The target is a gammaproteobacterial sulfur relay protein of the TusE/DsrC/DsvC family, or possibly one domain of it: MMTQTTSGKMQTNPYAIYNLAVCVDGREILTDQEGYIQDMDDWSEGFSKALAEREGLQLNEEHWEVIRYIRHYHEEHRVQAPVRDMIRHFSKAWGKERGNNRYLHEIFPKGGPQKQGNRLAGIRKTKGEH

The starting design is an 86-residue minibinder: SRREKYFEELEEIEDFLAEFAEFRREVKRGGESEESRERMESYIDNLEKYAEDLEEILRKADDKEVRRLARRFLKRLRRALRALRQ

In silico complex, binder last:
């Protein structure tokens, strides 16, 4: 079932980021126009790879560590992982030189760990209110 | 201990404020771009969350030093957020 957005921009986006689906192994996985998954049970590593390819990002081990962190955090807390919690975790895992907001935005250049990271991790977009 | 956890959180916030100050100098030197605008949004969102954390510390902590640092950081943080809206 398609969840419709009323954005008038999805057909003219030069980057094609505003698709309503990501194709994974021949199946369409529904997203909103920004690429956020509609049903989190549809996520797979294939979803992350397909979406990353569309956004021009080559996934490496650091990306997967963040993706796994984000998914685990959501399983435990039922909310998106805050960037401050990511910084706390990755400063211990990678050291302060890489475990910081600057580096996380560097490896997730299209919206940072909060936007690009959550899209790749298949976490639903939060509404503007918490 | 609870006191130690508060100081760890305050240190994290201090590190973040230092990183933000460095980012602002970068933007001032290099000008605004789409990438720097997105990073600025992220810093603003996190500053707002840290403000909430500092307010919570002030509601719950009894330690005089913890409270003094929390008030100081909250004042710096609020000033930074206010300046960004101007």
């Amino acid at each position: 079932m398609m969840t419709q957005t009323t954005s008038g921009k999805m057909q003219t986006n030069p980057y094609a980021i505003y698709n309503l689906a990501v194709c994974v192994d021949g199946r369409e996985i529904l997203t909103d126009q920004e690429g956020y998954i509609q049903d989190m049970d549809d996520w797979s590593e294939g979803f992350s790879k397909a979406l990353a390819e569309r956004e021009g990002l080559q996934l490496n081990e650091e990306h997967w560590e963040v993706i796994r962190y984000i998914r685990h955090y959501h399983e435990e807390h039922r909310v998106q992982a805050p960037v401050r919690d990511m910084i706390r975790h990755f400063s211990k895992a990678w050291g302060k030189e890489r475990g910081n907001n600057r580096y996380l935005h560097e490896i997730f250049p299209k919206g940072g760990p909060q936007k690009q990271g959550n899209r790749l991790a298949g976490i639903r977009k939060t509404k503007g209110e918490h | 201990s609870r006191r130690e956890k508060y100081f760890e959180e305050l240190e994290e916030i201090e590190d973040f404020l230092a990183e933000f100050a460095e980012f602002r100098r970068e933007v001032k030197r290099g000008g605004e771009s789409e990438e720097s605008r997105e990073r600025m949004e992220s810093y603003i969102d996190n500053l707002e969350k840290y403000a909430e954390d500092l307010e919570e510390i002030l509601r719950k902590a009894d330690d005089k030093e913890v409270r003094r640092l929390a008030r100081r950081f909250l004042k710096r943080l609020r000033r930074a957020l206010r300046a960004l809206r101007q």

The site is a largely basic stretch of helices and loops, which the binder meets with its first two helices. On helix 1, Glu11 and Asp15 pair with the target's Lys96, Glu12 pairs with Arg88, Phe16 rests on Ile87, and Glu19 reaches Asn101 and Arg102. Helix 2 runs past the target's Gly111, Lys115 and His105, then gathers Asn46, Lys49, Tyr50 and Asp53 around Arg84. Throughout, residues numbered 53 or lower are the binder's, and those numbered 82 or higher are the target's.

All structures and binding effects described here come from computation, not experiment. Each mutant is compared with the current lead, which is initially the starting design.

The replacement Y50F is expected to reduce affinity. Phenylalanine lies against the target's Arg84 just as tyrosine does, so the contacts do not explain the difference. The missing hydroxyl may suit this polar surface, but it has no identified partner.

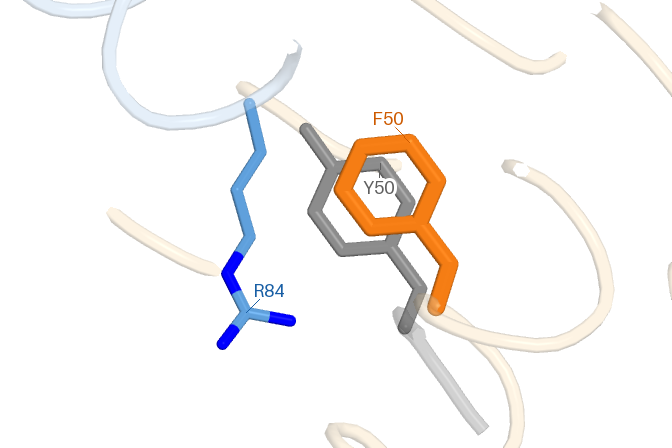
Y50F beside Arg84, with the old side chain in gray, the new one in orange and target residues in blue. Throughout, dashed lines are the polar contacts of just the one model drawn; the text follows the consensus of the predictions, so the two can differ.

With E19S, predicted affinity falls sharply. The binder's Glu19 lies against Asn101 and hydrogen-bonds to the backbone of Asn101 and Arg102, whereas the serine mutant cannot be placed reliably on the target. A carboxylate is a good partner for backbone NH groups, especially near an arginine, and a small neutral hydroxyl is probably a poor substitute.

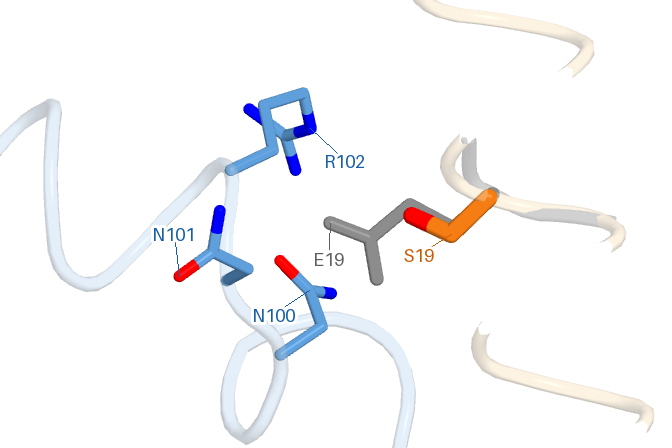
E19S, overlaid on the lead's pose, with target Asn100, Asn101 and Arg102.

K49E gives a predicted loss. Glutamate might seem a natural partner for the target's Arg84, but the original lysine touches that residue through packing, and the mutant has no dependable binding mode. The lysine's hydrocarbon stretch may matter more here than charge complementarity.

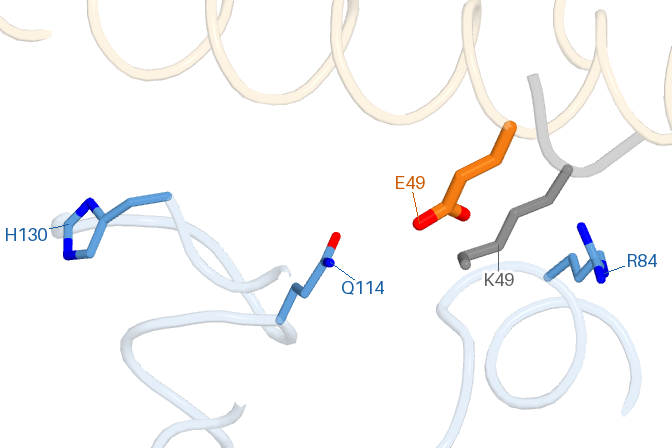
K49E with target Arg84, Gln114 and His130.

F16Y leaves predicted affinity essentially unchanged. Tyrosine keeps the contact with the target's Ile87 and also reaches Asn101. Elsewhere, the binder's Ser42 loses its hydrogen bond to Asn101, and Asn46 loses its bond to the Arg84 backbone. These changes may offset one another, and the lead keeps Phe16.

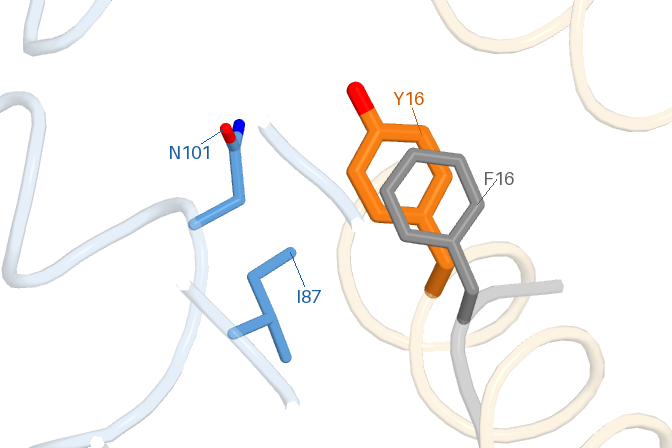
F16Y with target Ile87 and Asn101.

E19T is predicted to destabilize the complex severely. The glutamate's hydrogen bonds to Asn101 and Arg102 give way to an uncertain placement of the whole binder. Threonine adds a methyl group to serine but, like serine, offers no negative charge.

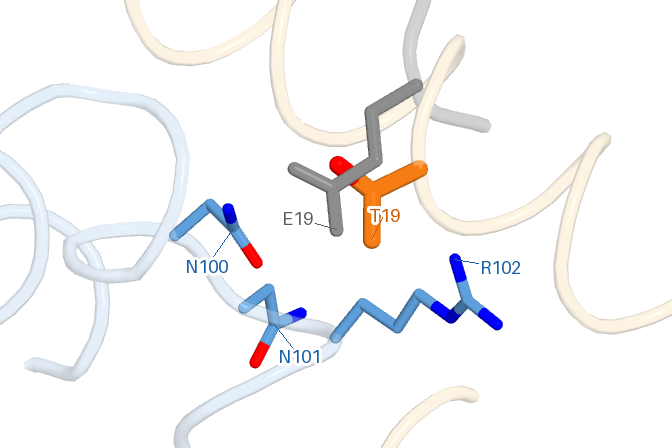
E19T with target Asn100, Asn101 and Arg102.

E35R is expected to enhance affinity. The original glutamate has no persistent target contact, while arginine brushes His105, Glu106 and Pro109. Swapping an acid for a base near the target's Glu106 could improve the electrostatics, although the contacts are light and no salt bridge appears. The binder's Asn46 also loses its hydrogen bond to the Arg84 backbone. This mutant becomes the current lead, and Arg35 is carried forward.

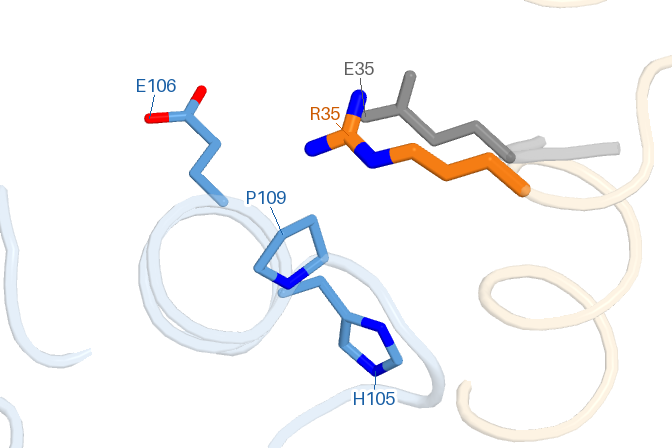
E35R with target His105, Glu106 and Pro109.

D15E brings a large predicted loss. Both aspartate and glutamate form a salt bridge with the target's Lys96, so the contacts do not account for it. The extra methylene may make that pairing less comfortable. A replacement that conserves charge, and even its partner, can still be costly in the model.

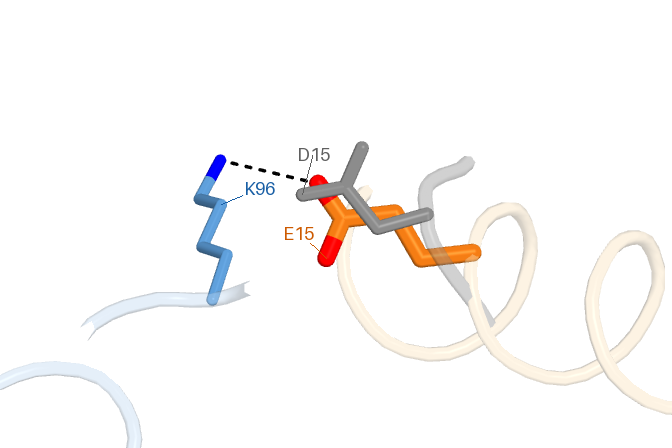
D15E with target Lys96.

Predicted affinity drops steeply with E26K. The binder's Glu26 only grazes Arg102, yet the lysine mutant has no well-defined pose. Reversing the charge plausibly turns attraction to the arginine into repulsion, an effect that needs no close packing.

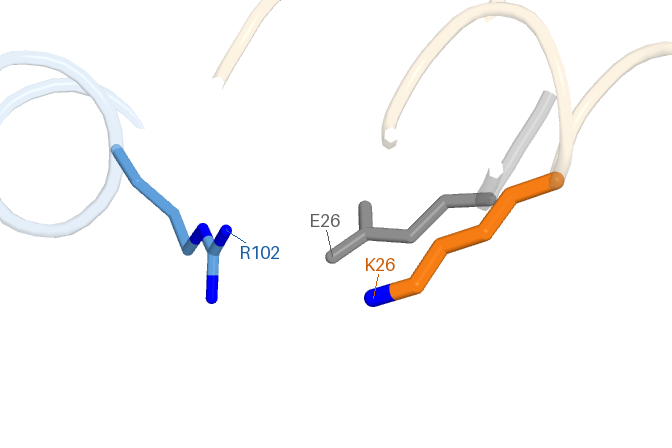
E26K with target Arg102.

The triple mutant D15E, E38L and R39K is far inferior by the score. In the current lead, Asp15 pairs with Lys96, Glu38 hydrogen-bonds to the Gly111 backbone, and Arg39 lies on His105, close to the like-charged Arg102. The mutant cannot be positioned with confidence. Leucine cannot make the glutamate's hydrogen bond, but D15E is already damaging alone, so the other two replacements cannot be judged.

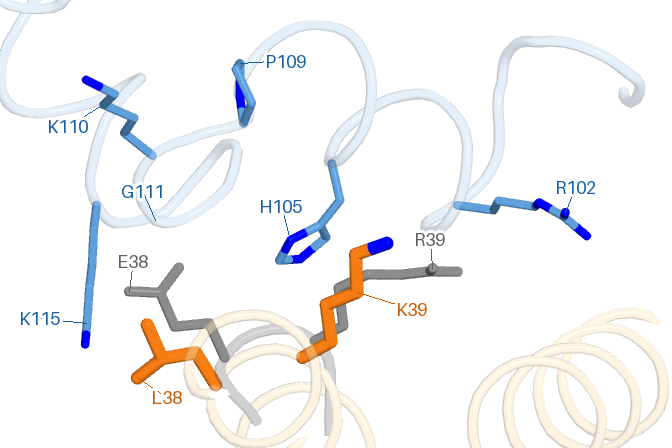
R39K and E38L, overlaid on the lead's pose, with target Arg102, His105, Pro109, Gly111 and Lys115.

Combining D15Y, E19N and R35Q is expected to reduce affinity greatly, and no reliable complex emerges. The replacements remove the acid facing the target's Lys96, the acid lying along Asn100, Asn101 and Arg102, and the arginine near Glu106. Losing two carboxylates at a basic site is a plausible cause, though the blame cannot be divided.

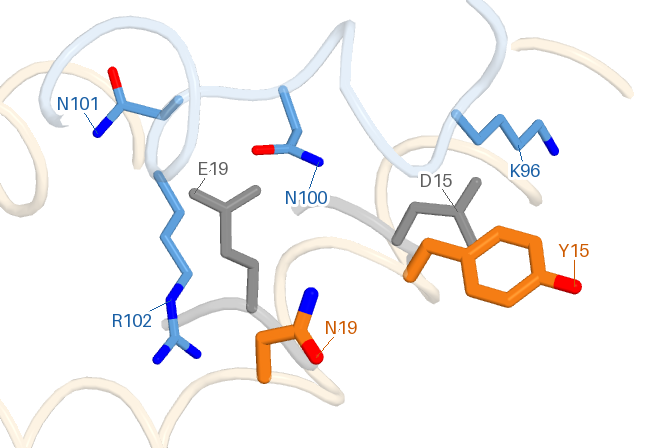
E19N and D15Y, overlaid on the lead's pose, with target Lys96, Asn100, Asn101 and Arg102.

For E11D, predicted affinity falls. The binder's Glu11 forms a salt bridge with Lys96, while aspartate keeps no lasting target contact and is probably too short. The same lysine thus appears to need a long acid from position 11 and a short one from position 15.

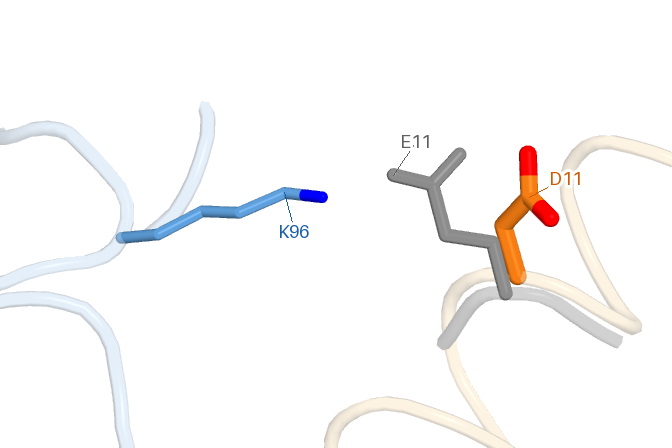
E11D with target Lys96.

Together, E19Q, E22H and R39K produce a heavy predicted loss and an unresolved binding mode. In the lead, Glu19 bonds to the target backbone, Glu22 has no regular partner, and Arg39 rests on His105. Glutamine keeps the length of Glu19 without its charge, so this result fits a need for an acid there, but does not isolate it.

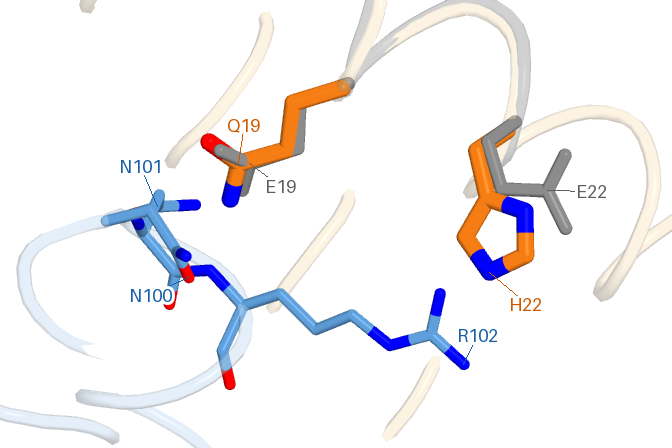
E19Q and E22H, overlaid on the lead's pose, with target Asn100, Asn101 and Arg102.

The mutant carrying E38N, Y43S and D53W is predicted to destabilize the complex markedly. Its placement is doubtful, and it alters contacts all along helix 2: Glu38 with the Gly111 backbone, Tyr43 with Asn101, and Asp53 with Arg84. Serine offers little of tyrosine's packing surface, and tryptophan cannot form a salt bridge. Any of the three could contribute.

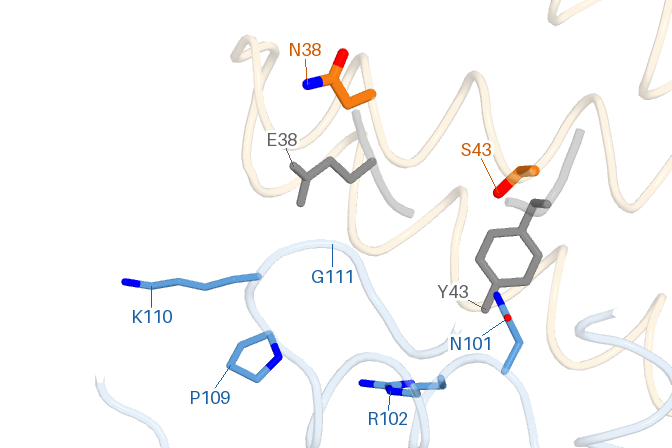
E38N and Y43S, overlaid on the lead's pose, with target Asn101, Arg102, Pro109 and Gly111.

K49T is much inferior by the score. In the current lead, Lys49 lies against the target's Arg84 and hydrogen-bonds to it through its own backbone, but the threonine mutant finds no convincing pose. Considered alongside K49E, this suggests that the position needs more nonpolar reach than either replacement supplies.

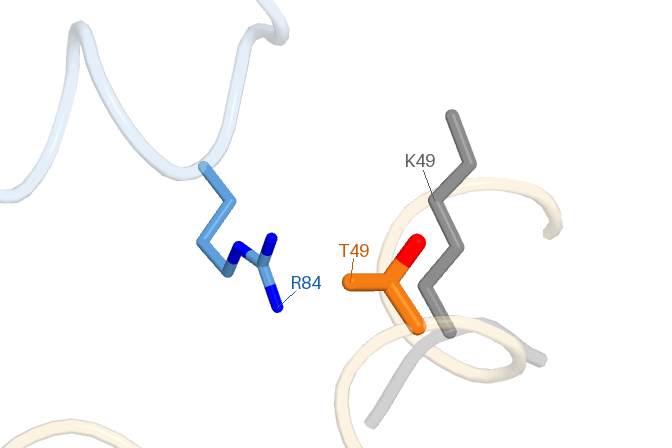
K49T with target Arg84.

E19L is expected to lower affinity substantially. Leucine has bulk to offer the target's Asn100, Asn101 and Arg102, but cannot reproduce the glutamate's hydrogen bonds, and the pose becomes unreliable. Small polar and larger nonpolar side chains have now both lost here, and what they share is the lack of a carboxylate.

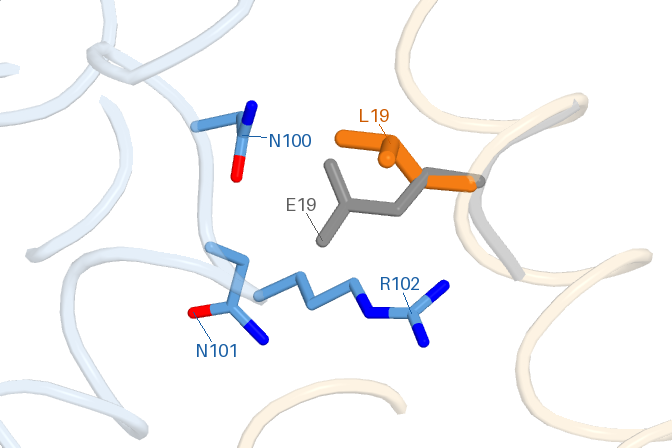
E19L, overlaid on the lead's pose, with target Asn100, Asn101 and Arg102.

With E11S, E19D and E26V, predicted affinity falls a long way, and the binder's position is again uncertain. Serine removes an acid that pairs with Lys96, valine removes one near Arg102, and aspartate shortens the one bonded to the Asn101 and Arg102 backbone. Other replacements at positions 11 and 26 are unfavorable alone, so this loss cannot be pinned on Asp19.

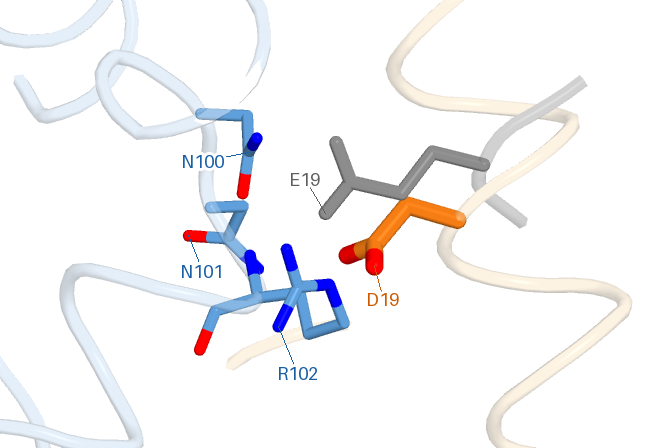
E19D with target Asn100, Asn101 and Arg102.

N46T delivers a large predicted gain. Asparagine sits against the target's Val83, whereas threonine sits against Arg84, where its methyl group may suit the arginine's hydrocarbon stem. Other binder residues shift too: Glu9 gains a salt bridge with Arg88, Arg35 settles on Pro109 and Lys49 reaches Pro82, while Phe16 loses a contact with Asn101. The benefit may therefore come from a better seating of the whole binder. Thr46 joins Arg35 in the new lead.

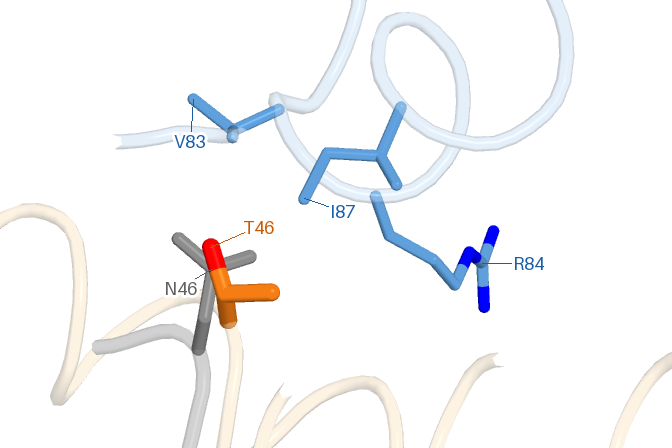
N46T with target Val83, Arg84 and Ile87.

The combination of E19D, E38D and K49L is predicted to stabilize the complex. Asp19 keeps its charge but only skims Asn100, Asn101 and Arg102, giving up the backbone hydrogen bonds. Asp38 exchanges a hydrogen bond to Gly111 for packing against it and a salt bridge with Lys115. Leu49 retains the lysine's contacts with Pro82 and Arg84, without a positive charge beside the arginine. The binder's Ser42 loses its hydrogen bond to Asn101.

The new salt bridge and the nonpolar leucine are both plausible sources of the gain, but neither is tested alone. Asp19 may be merely tolerated, which shows that the glutamate's backbone bonds are dispensable in this setting. All three replacements pass into the current lead.

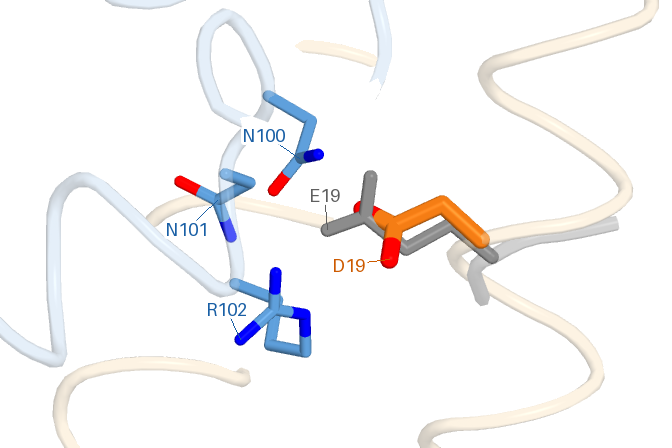
E19D with target Asn100, Asn101 and Arg102.

D45E makes no appreciable difference to predicted affinity. Aspartate and glutamate both hydrogen-bond to the target's Gln114, so this contact seems to accommodate either length. The lead keeps Asp45.

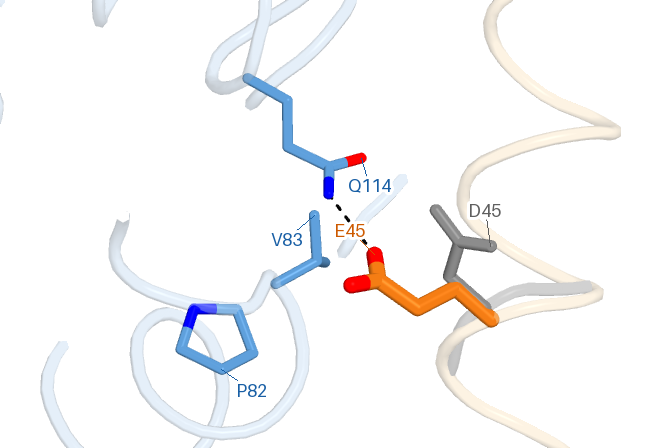
D45E with target Pro82, Val83 and Gln114.

The best design overall carries E19D, E35R, E38D, N46T and K49L. It is far superior to the starting design by the score, and its interface is modelled with confidence: SRREKYFEELEEIEDFLADFAEFRREVKRGGESERSRDRMESYIDTLELYAEDLEEILRKADDKEVRRLARRFLKRLRRALRALRQ

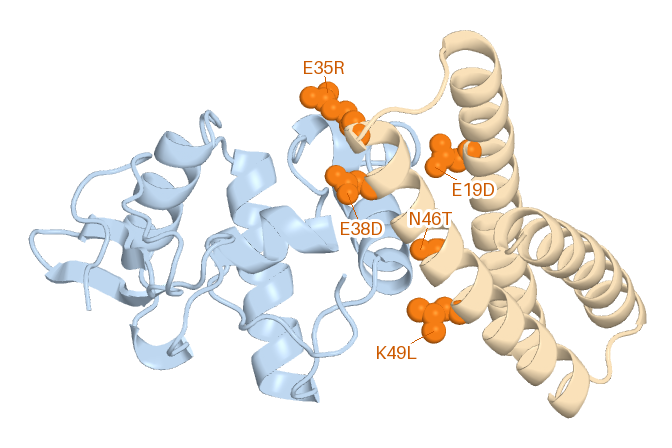
The final complex, with the target in pale blue, the binder in pale orange and the side chains that differ from the start as orange spheres.

For this target, the predictions favor acids of the right length facing its lysines and arginines. On helix 1, that means Glu11 and Asp15 for Lys96, along with an acid at position 19 near Asn101 and Arg102, even if it touches only lightly. Glu12 pairs with Arg88, and either phenylalanine or tyrosine at position 16 can cover Ile87. On helix 2, Asp38 and Glu41 pair with Lys115, Asp53 pairs with Arg84 and Arg88, and either acid at position 45 serves Gln114.

The predictions also favor packing around the target's Arg84, supplied by Thr46, Leu49 and Tyr50, with the threonine giving the clearest single gain. Arginine is preferred to glutamate at position 35, near Glu106. The binder's Arg39 and Ser42 meet His105, and Tyr43 meets Asn101, although none of these three is tested alone.

The changes to avoid, by the same predictions, are a neutral side chain at position 19, lysine at 26, glutamate or threonine at 49, phenylalanine at 50, and either shortening the acid at 11 or lengthening the one at 15.